# Designing a nanobody against a thiamine pyrophosphate enzyme domain

The target, an Acidobacteriota thiamine pyrophosphate enzyme TPP-binding domain-containing protein: MTRAESIALALSLLGEGDIVVAADGAISREAYRALDRARTFYMLGSMGQVASIALGLAMTRPERIVALDGDGNLLMGFGGLAMVGGLKPANLYHLVLDNGCYATTGGQPALSRMVDLAAAATGAGYKWARRCLSGGDARAAIESWLAARGPALLDLEVTGEDPEPAPRVPMTPEEMATRARAALAVR

The starting nanobody: QVQLQESGGGLVQPGGSLRLSCAASGFTFSDDAMSWVRQAPGEGREWVSRILASGRNKYYADSVKGRFTIARDNVKNTLYLLMDSLKSDDTAVYYCARRTLDLKSIKVLDYWGQGTQVTVSS

Computed backbone of the complex, before any changes:
């Protein structure tokens, strides 16, 4: 599955009360196109922050918190794994859409291929961490991940290209913040 | 042709129980997440519960947790909602909903049944 297809699949399997935090850039755009939800929060202009924001929500709220992250974005904020693993929020579910982003940068080594993100999450203290290869059953992996006790990380390998790029999310960071306050005021 | 047919609604006293059913046809039922959604008179639609394809992952609105149980039978292509400890606030038309991923548009789509009336009154 492509990144966009995998995001759409994951969103299709969530509960309506789930809170989603989507990484800046293509992941936010693809999440918005697939299924915009009142409780989906797009990290517009905030790189490397997905795990930290999701952790803050998970520590202060009872809902399931779903982080849609990229392998490059997670590596940029790698200390977030240690914080999540150490604090062990049972309601945090971390999906890493792993495209090997550094493998396509002129032959540079792919850090996501040199660092086993599932093994790193297990070592950091995650209760459940798995990798699903691109030839694997993505639906079964996502369902197993959502059935696990958190903190749970799924490193999902994505492949291929989407036919057309997703358009920009049609809201400003201020509008996103206003939506987040309103949505989080409702239990 | 996709068809969702709800049944099992009716009139019940507060504290009573009902079992709703949704017969599904025209698609591979075992591939899709299924939901119950309700609409009270003069209100918008309120999501009630969701169950994933395998039947293992179940989700509930806070207003029904501990009182309602969602289940599915992938052999009989039937979705269920077991409602216990019913309250007047549970009075609504209850809809079965199919959620599917359209890979062509890369969008999540929902399909709805016709609904069954549940009335809780003394």
């Amino acid at each position: 599955m492509t990144r966009a297809e995998s995001i759409a699949l994951a969103l299709s399997l969530l509960g309506e009360g789930d809170i989603v935090v989507a990484a800046d850039g293509a992941i936010s755009r693809e999440a918005y196109r697939a299924l915009d939800r009142a409780r989906t929060f797009y990290m517009l202009g905030s790189m490397g922050q997905v795990a930290s924001i999701a952790l803050g929500l998970a520590m202060t709220r009872p809902e399931r918190i779903v982080a849609l992250d990229g392998d490059g974005n997670l590596l940029m904020g790698f200390g977030g794994l240690a914080m999540v693993g150490g604090l062990k929020p049972a309601n945090l579910y971390h999906l890493v859409l792993d495209n090997g982003c550094y493998a396509t940068t002129g032959g540079q080594p792919a850090l996501s291929r040199m660092v086993d993100l599932a093994a790193a999450a297990t070592g950091a203290g995650y209760k459940w961490a798995r990798r699903c290869l691109s030839g694997g059953d993505a639906r079964a992996a996502i369902e197993s991940w959502l059935a696990a006790r958190g903190p749970a990380l799924l490193d999902l390998e994505v492949t291929g290209e989407d036919p057309e790029p997703a358009p920009r999310v049609p809201m400003t960071p201020e509008e996103m913040a206003t939506r987040a306050r309103a949505a989080l005021a409702v239990r | 042709q996709v068809q969702l047919q709800e049944s099992g609604g009716g009139l019940v006293q507060p504290g009573g129980s009902l079992r709703l059913s949704c017969a599904a046809s025209g698609f591979t039922f075992s591939d899709d997440a299924m939901s119950w959604v309700r609409q009270a008179p003069g209100e918008g639609r309120e999501w009630v519960s969701r169950i994933l394809a395998s039947g293992r992952n179940k989700y509930y609105a806070d207003s029904v947790k501990g009182r309602f149980t969602i289940a599915r039978d992938n052999v009989k292509n039937t979705l269920y909602l077991l409602m216990d400890s019913l309250k007047s606030d549970d009075t609504a038309v209850y809809y079965c909903a199919r959620r599917t991923l359209d890979l062509k548009s890369i969008k999540v789509l929902d399909y709805w049944g016709q609904g069954t009336q549940v009335t809780v009154s003394s």

The site spans the target's helix from Ala4 to Leu13, the following loop through Glu16, Arg33 to Leu35, Arg64, and a helical stretch from Arg139 to Ala147. Numbering is sequential along each chain, and mutations are always in the binder. All structures and outcomes here are computed, not measured in an assay.

## Histidine in place of Arg50

Arg50 in CDR2 forms a salt bridge with target Glu16 and hydrogen-bonds to target Leu14's backbone. Does histidine leave affinity intact?

Prediction: No, affinity drops. Histidine rests against target Leu14 and Gly15, probably too short to make arginine's bonds. Binder Ser54 and Asn57 also lose their hydrogen bonds to target Glu143.

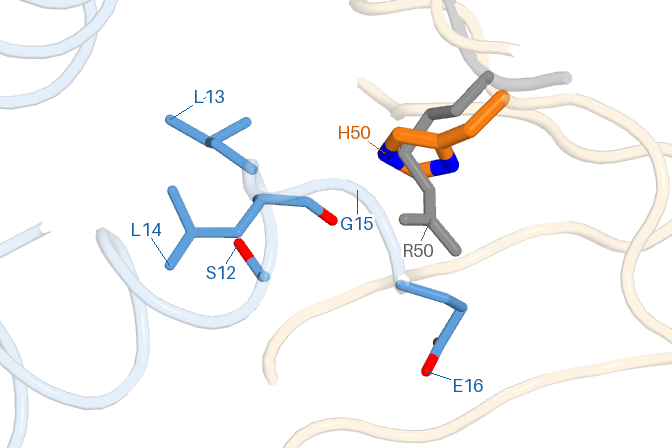
Histidine (orange) in place of Arg50 (gray), with target Leu14, Gly15 and Glu16 (blue). Each close-up shows one of several predicted models, with close polar atoms joined by dashes; the description keeps to bonds found in a majority of the models.

## Tyrosine in place of Leu52, isoleucine in place of Val108

Leu52 in CDR2 touches target Leu13 and Glu143. Val108 in CDR3 touches target Ser12 and Leu35 and shares a backbone hydrogen bond with target Ala34. Which way does affinity move?

Prediction: Sharply downward. No reliable binding arrangement emerges. Either larger side chain could crowd the interface.

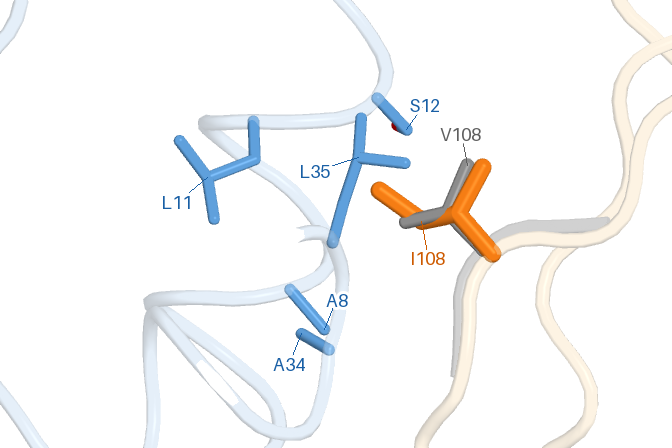
Isoleucine in place of Val108, with target Ser12, Ala34 and Leu35.

## Aspartate in place of Asn57, methionine in place of Leu101

Asn57 in CDR2 hydrogen-bonds to target Glu143's backbone, while Leu101 in CDR3 lies against target Ala8 and Leu9. With only these differences, would binding remain the same?

Prediction: No, it would decrease greatly, leaving the nanobody's placement uncertain. Aspartate may repel target Glu143, though methionine could also contribute.

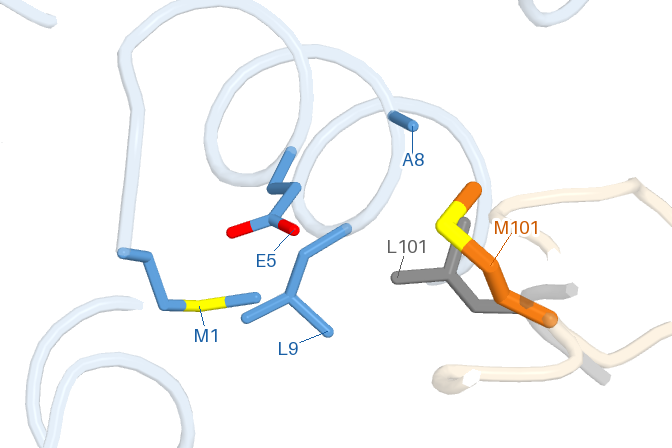
Methionine in place of Leu101, overlaid on the earlier pose, with target Ala8 and Leu9.

## Tyrosine in place of Ala53, lysine in place of Val108

Ala53 in CDR2 grazes target Glu143, and Val108 sits against target Ser12 and Leu35. How does predicted affinity change?

Prediction: It falls steeply, with no dependable model of the complex. A charge beside target Leu35 may be costly, as may tyrosine's bulk.

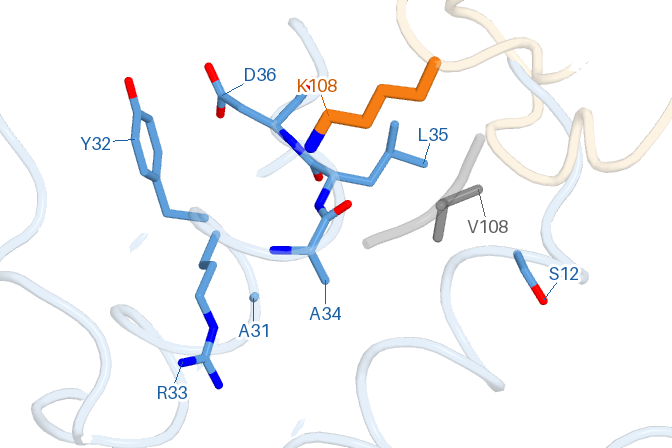
Lysine in place of Val108, overlaid on the earlier pose, with target Ser12, Ala34 and Leu35.

## Serine in place of both Asp31 and Arg50

The backbone of Asp31 in CDR1 hydrogen-bonds to target Arg139, and Arg50 holds target Leu14 and Glu16. Should this design keep, gain or lose binding?

Prediction: It is likely to lose much of it. No trustworthy contacts are available. Serine cannot supply arginine's salt bridge, a plausible cause that this pair does not isolate.

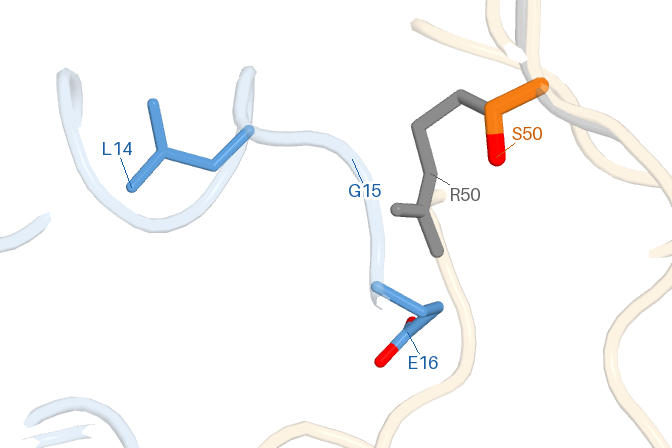
Serine in place of Arg50, overlaid on the earlier pose, with target Leu14, Gly15 and Glu16.

## Tyrosine in place of Asn57, methionine in place of Ile106

Asn57 bonds to target Glu143's backbone, and Ile106 in CDR3 touches target Ala4 and Arg33. Does affinity survive these mutations intact?

Prediction: No, it drops heavily. Tyrosine keeps the bond and reaches target Ala147, while methionine adds target Glu5. However, binder Leu52 and Ser54 lose hold of target Glu143, suggesting that the ring displaces its neighbours.

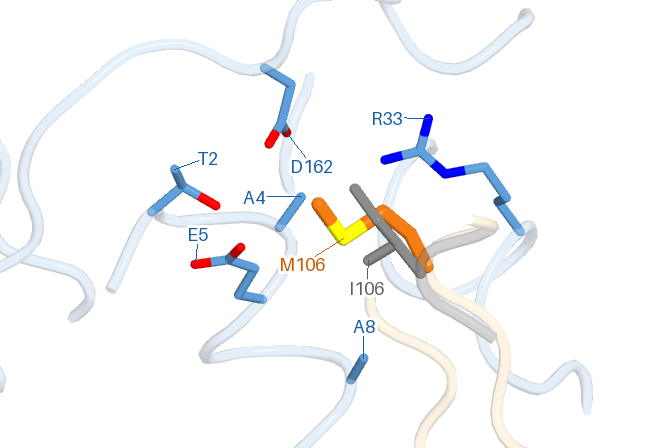
Methionine in place of Ile106, with target Ala4, Glu5 and Arg33.

## Lysine in place of Arg56

Arg56 in CDR2 makes no lasting contact with the target. In which direction does affinity move?

Prediction: Upward, and this becomes the working design, replacing the starting nanobody. Lysine makes no lasting contact either, so contacts do not explain the gain.

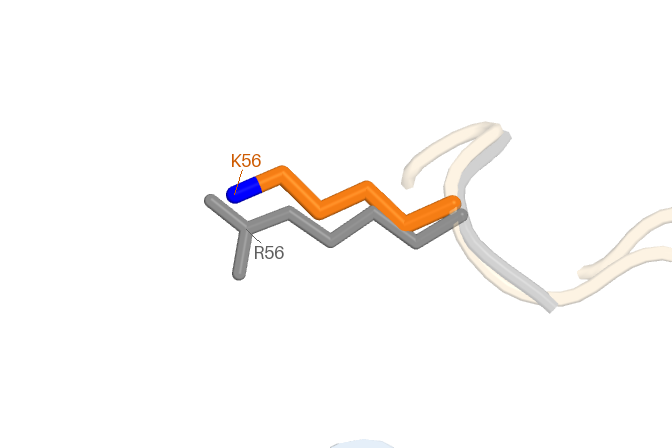
Lysine in place of Arg56, with no target residue near enough to draw.

## Valine in place of Asn57, methionine in place of Ile106

In the working design, Asn57 bonds to target Glu143's backbone, and Ile106 touches target Ala4, Glu5 and Asp162. Would binding stay the same with just these mutations?

Prediction: No, it would increase, and both are kept. Valine meets target Leu146 and Ala147, and methionine meets target Ala4, Glu5 and Arg33. The backbones of binder Ala53 and Ser54 gain hydrogen bonds to target Glu143, and binder Tyr59 reaches target Leu13, although binder Lys107 leaves target Arg33.

Methionine also appears in the poorer Tyr57 design, so the difference probably lies at position 57, where a compact nonpolar residue suits the hydrophobic patch.

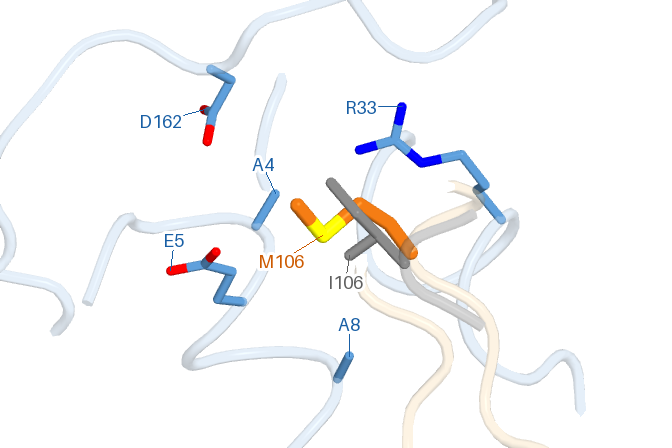
Methionine in place of Ile106, with target Ala4, Glu5, Arg33 and Asp162.

## Isoleucine in place of Ala33, tyrosine in place of Val108

Ala33 in CDR1 brushes target Ser12 and Leu13, while Val108 contacts target Ser12, Ala34 and Leu35. What happens to predicted affinity?

Prediction: It falls sharply. Isoleucine settles against target Ser12 and Leu13, and tyrosine trades the bond to target Ala34 for one to target Ala8's backbone. Binder Arg99 loses target Ser12 and its salt bridge to target Glu16, and binder Leu101 loses target Leu9. Crowding around target Ser12 seems likely.

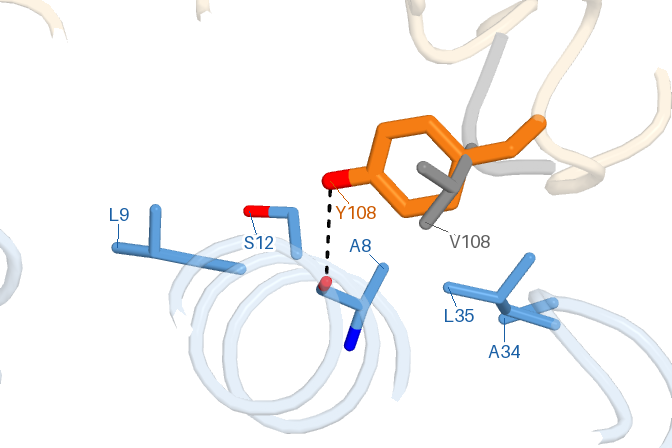
Tyrosine in place of Val108, with target Ala8, Ser12 and Leu35.

## Lysine in place of Ala53, tryptophan in place of Met106

Ala53's backbone bonds to target Glu143, and Met106 lies across target Ala4, Glu5 and Arg33. Is binding expected to be kept, gained or lost?

Prediction: Some is likely to be lost. Lysine touches target Glu143 without the backbone bond and sits near the positively charged target Arg139. Tryptophan retains only target Glu5. Repulsion and poorer packing may both matter.

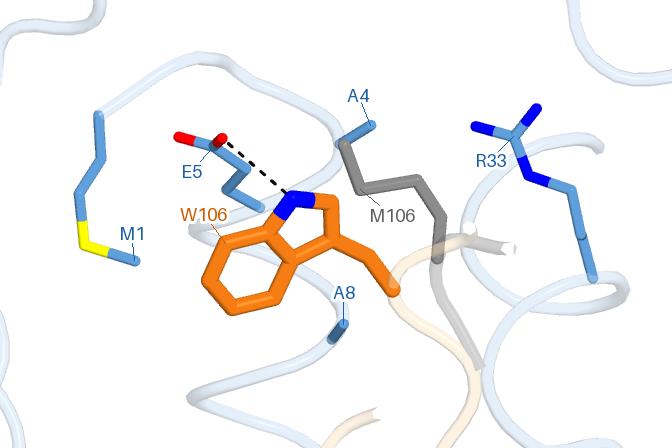
Tryptophan in place of Met106, with target Ala4, Glu5 and Arg33.

## Threonine in place of Ser105

Ser105 in CDR3 only skims target Arg33. Does threonine leave affinity intact?

Prediction: Yes, affinity is about the same, and the working design keeps serine. Threonine's contact is equally faint, so its extra methyl group apparently adds little.

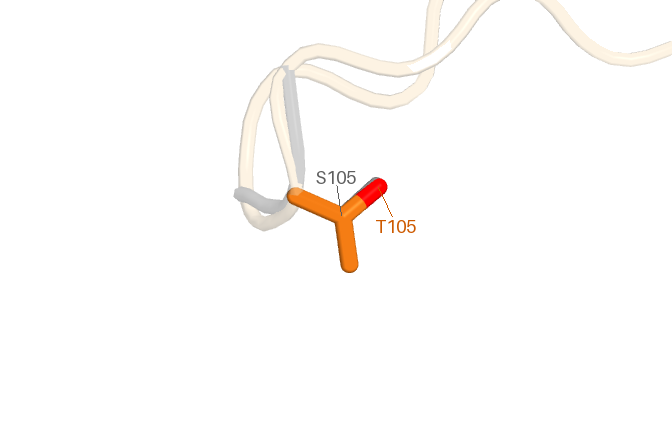
Threonine in place of Ser105, with no target residue within drawing range.

## Proline in place of Ala33, valine in place of Leu101

Ala33 lightly touches target Ser12 and Leu13, and Leu101 rests on target Ala8 and Leu9. Where does affinity go?

Prediction: Upward, and both mutations join the working design. Proline nestles against target Leu13, while valine retains only target Ala8. Proline may fill a small gap or stiffen the binder, but neither mutation can be credited alone.

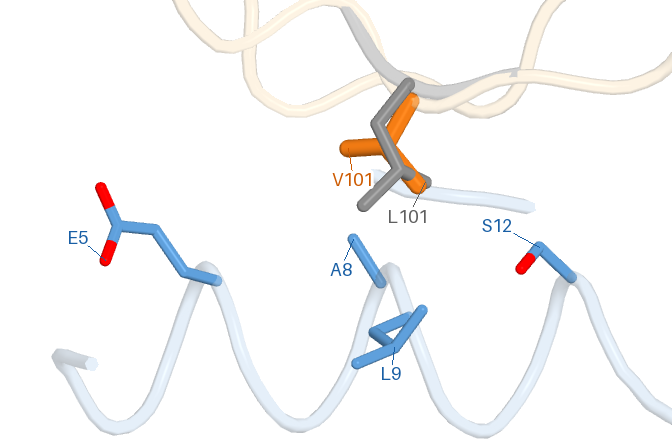
Valine in place of Leu101, with target Ala8 and Leu9.

## Glycine in place of Arg50, asparagine in place of Ser54

Arg50 holds target Leu14 and Glu16, and Ser54 in CDR2 bonds to target Glu143 through both backbone and side chain. Would these mutations alone leave binding unchanged?

Prediction: No, it would decrease. Glycine makes no stable contact, and although asparagine bonds to target Glu143, the backbone bonds from binder positions 53 and 54 disappear. Losing arginine's salt bridge again seems a likely contributor.

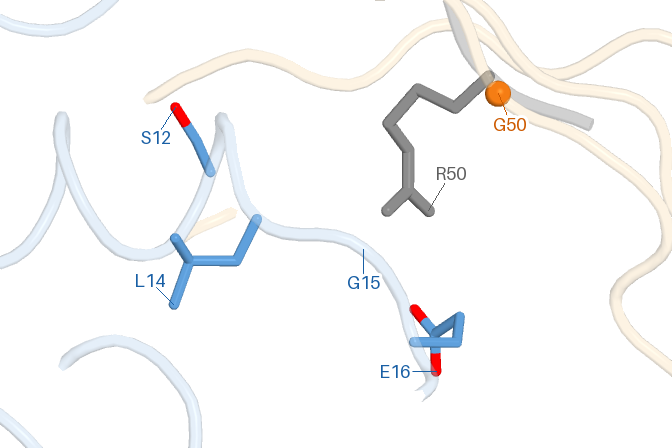
Glycine in place of Arg50, with target Leu14, Gly15 and Glu16.

## Threonine in place of Ser105, alongside Pro33 and Val101

Ser105 still just grazes target Arg33. How does predicted affinity respond in this setting?

Prediction: It holds roughly steady, and serine stays. Threonine hardly engages the target, consistent with a peripheral position.

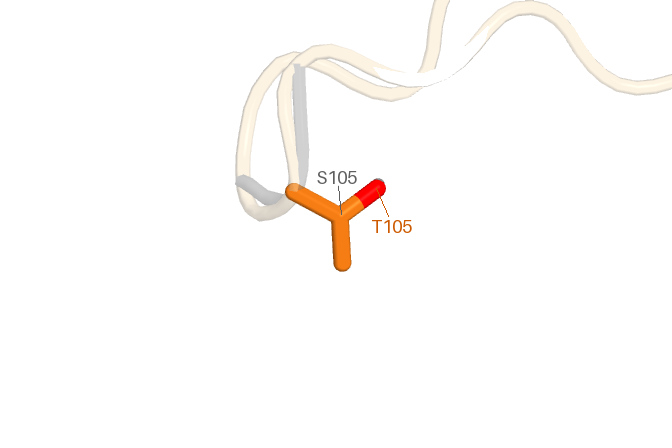
Threonine in place of Ser105, with no target residue close enough to show.

## Threonine in place of Val101, proline in place of Lys107

Val101 touches target Ala8, and Lys107 in CDR3 brushes target Arg33 and Ala34. Should this design keep, gain or lose binding?

Prediction: A large loss is likely, and no convincing bound position emerges. Threonine may be too polar for target Ala8, or proline may distort the backbone beside binder Val108.

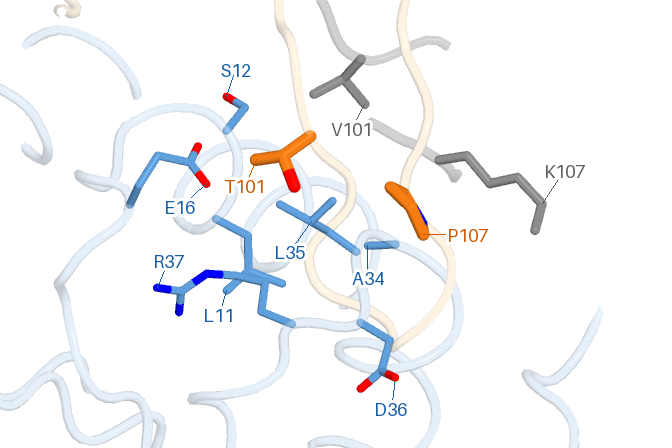
Threonine in place of Val101 and proline in place of Lys107, overlaid on the earlier pose, with target Ser12, Ala34 and Leu35.

## Phenylalanine in place of Val108

Val108 fits among target Ala8, Ser12 and Leu35 and bonds to target Ala34's backbone. Does phenylalanine leave affinity intact?

Prediction: No, affinity drops steeply. Phenylalanine finds no stable contact, and the interface shifts. Binder Pro33 loses target Leu13, binder Trp47 loses target Glu16, and binder Arg50 switches its hydrogen bond from target Leu14 to target Ser12. The ring is probably too large for valine's niche.

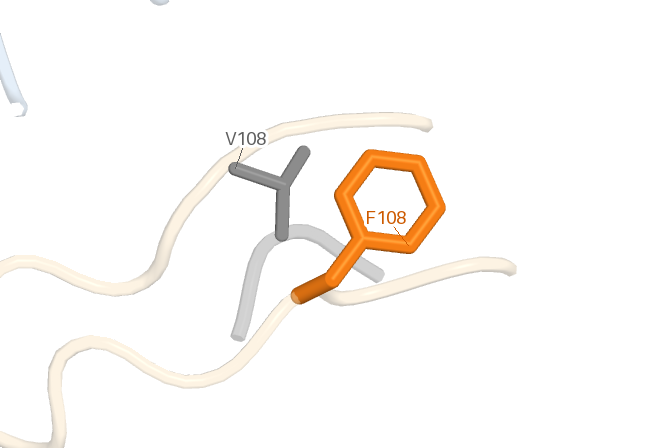
Phenylalanine in place of Val108, with the old binder overlaid on the new pose and no target residue near enough to draw.

## What this target wants

The best design carries Pro33, Lys56, Val57, Val101 and Met106 and is predicted to bind far better than the start: QVQLQESGGGLVQPGGSLRLSCAASGFTFSDDPMSWVRQAPGEGREWVSRILASGKVKYYADSVKGRFTIARDNVKNTLYLLMDSLKSDDTAVYYCARRTVDLKSMKVLDYWGQGTQVTVSS

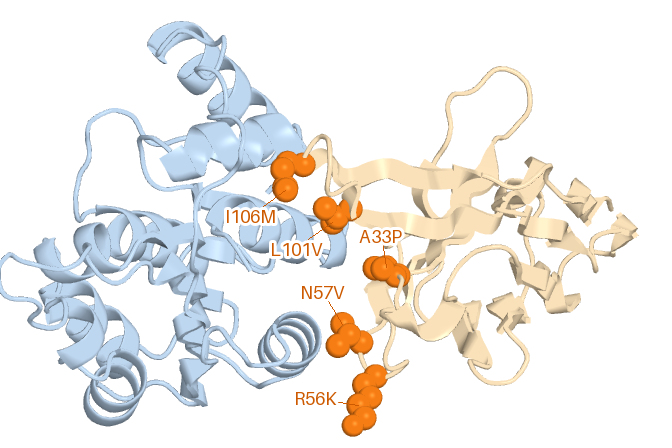
The final complex, with the target pale blue, the binder pale orange and the changed side chains as orange spheres.

The predictions favor keeping binder Arg50, which joins Arg99 in pairing with target Glu16, and a compact Val108, whose backbone bonds to target Ala34. Every design replacing Arg50 or Val108 fares worse, including a single mutation of each.

They also favor small binder residues at 53 and 54 that hydrogen-bond to target Glu143, and modest nonpolar side chains along the helices: Pro33 on target Leu13, Val57 on target Ala147, Val101 on target Ala8, and flexible Met106 across target Ala4, Glu5 and Arg33. These preferences rest on paired mutations. Binder Trp47, Leu52, Tyr59 and Leu103 complete the interface, while position 105 accepts serine or threonine.

The modelled outcomes argue against anything larger than valine at binder position 108. More tentatively, they discourage aromatic rings at 52, 53, 57 or 106, like charges beside target Arg139 or Glu143, and proline at binder position 107.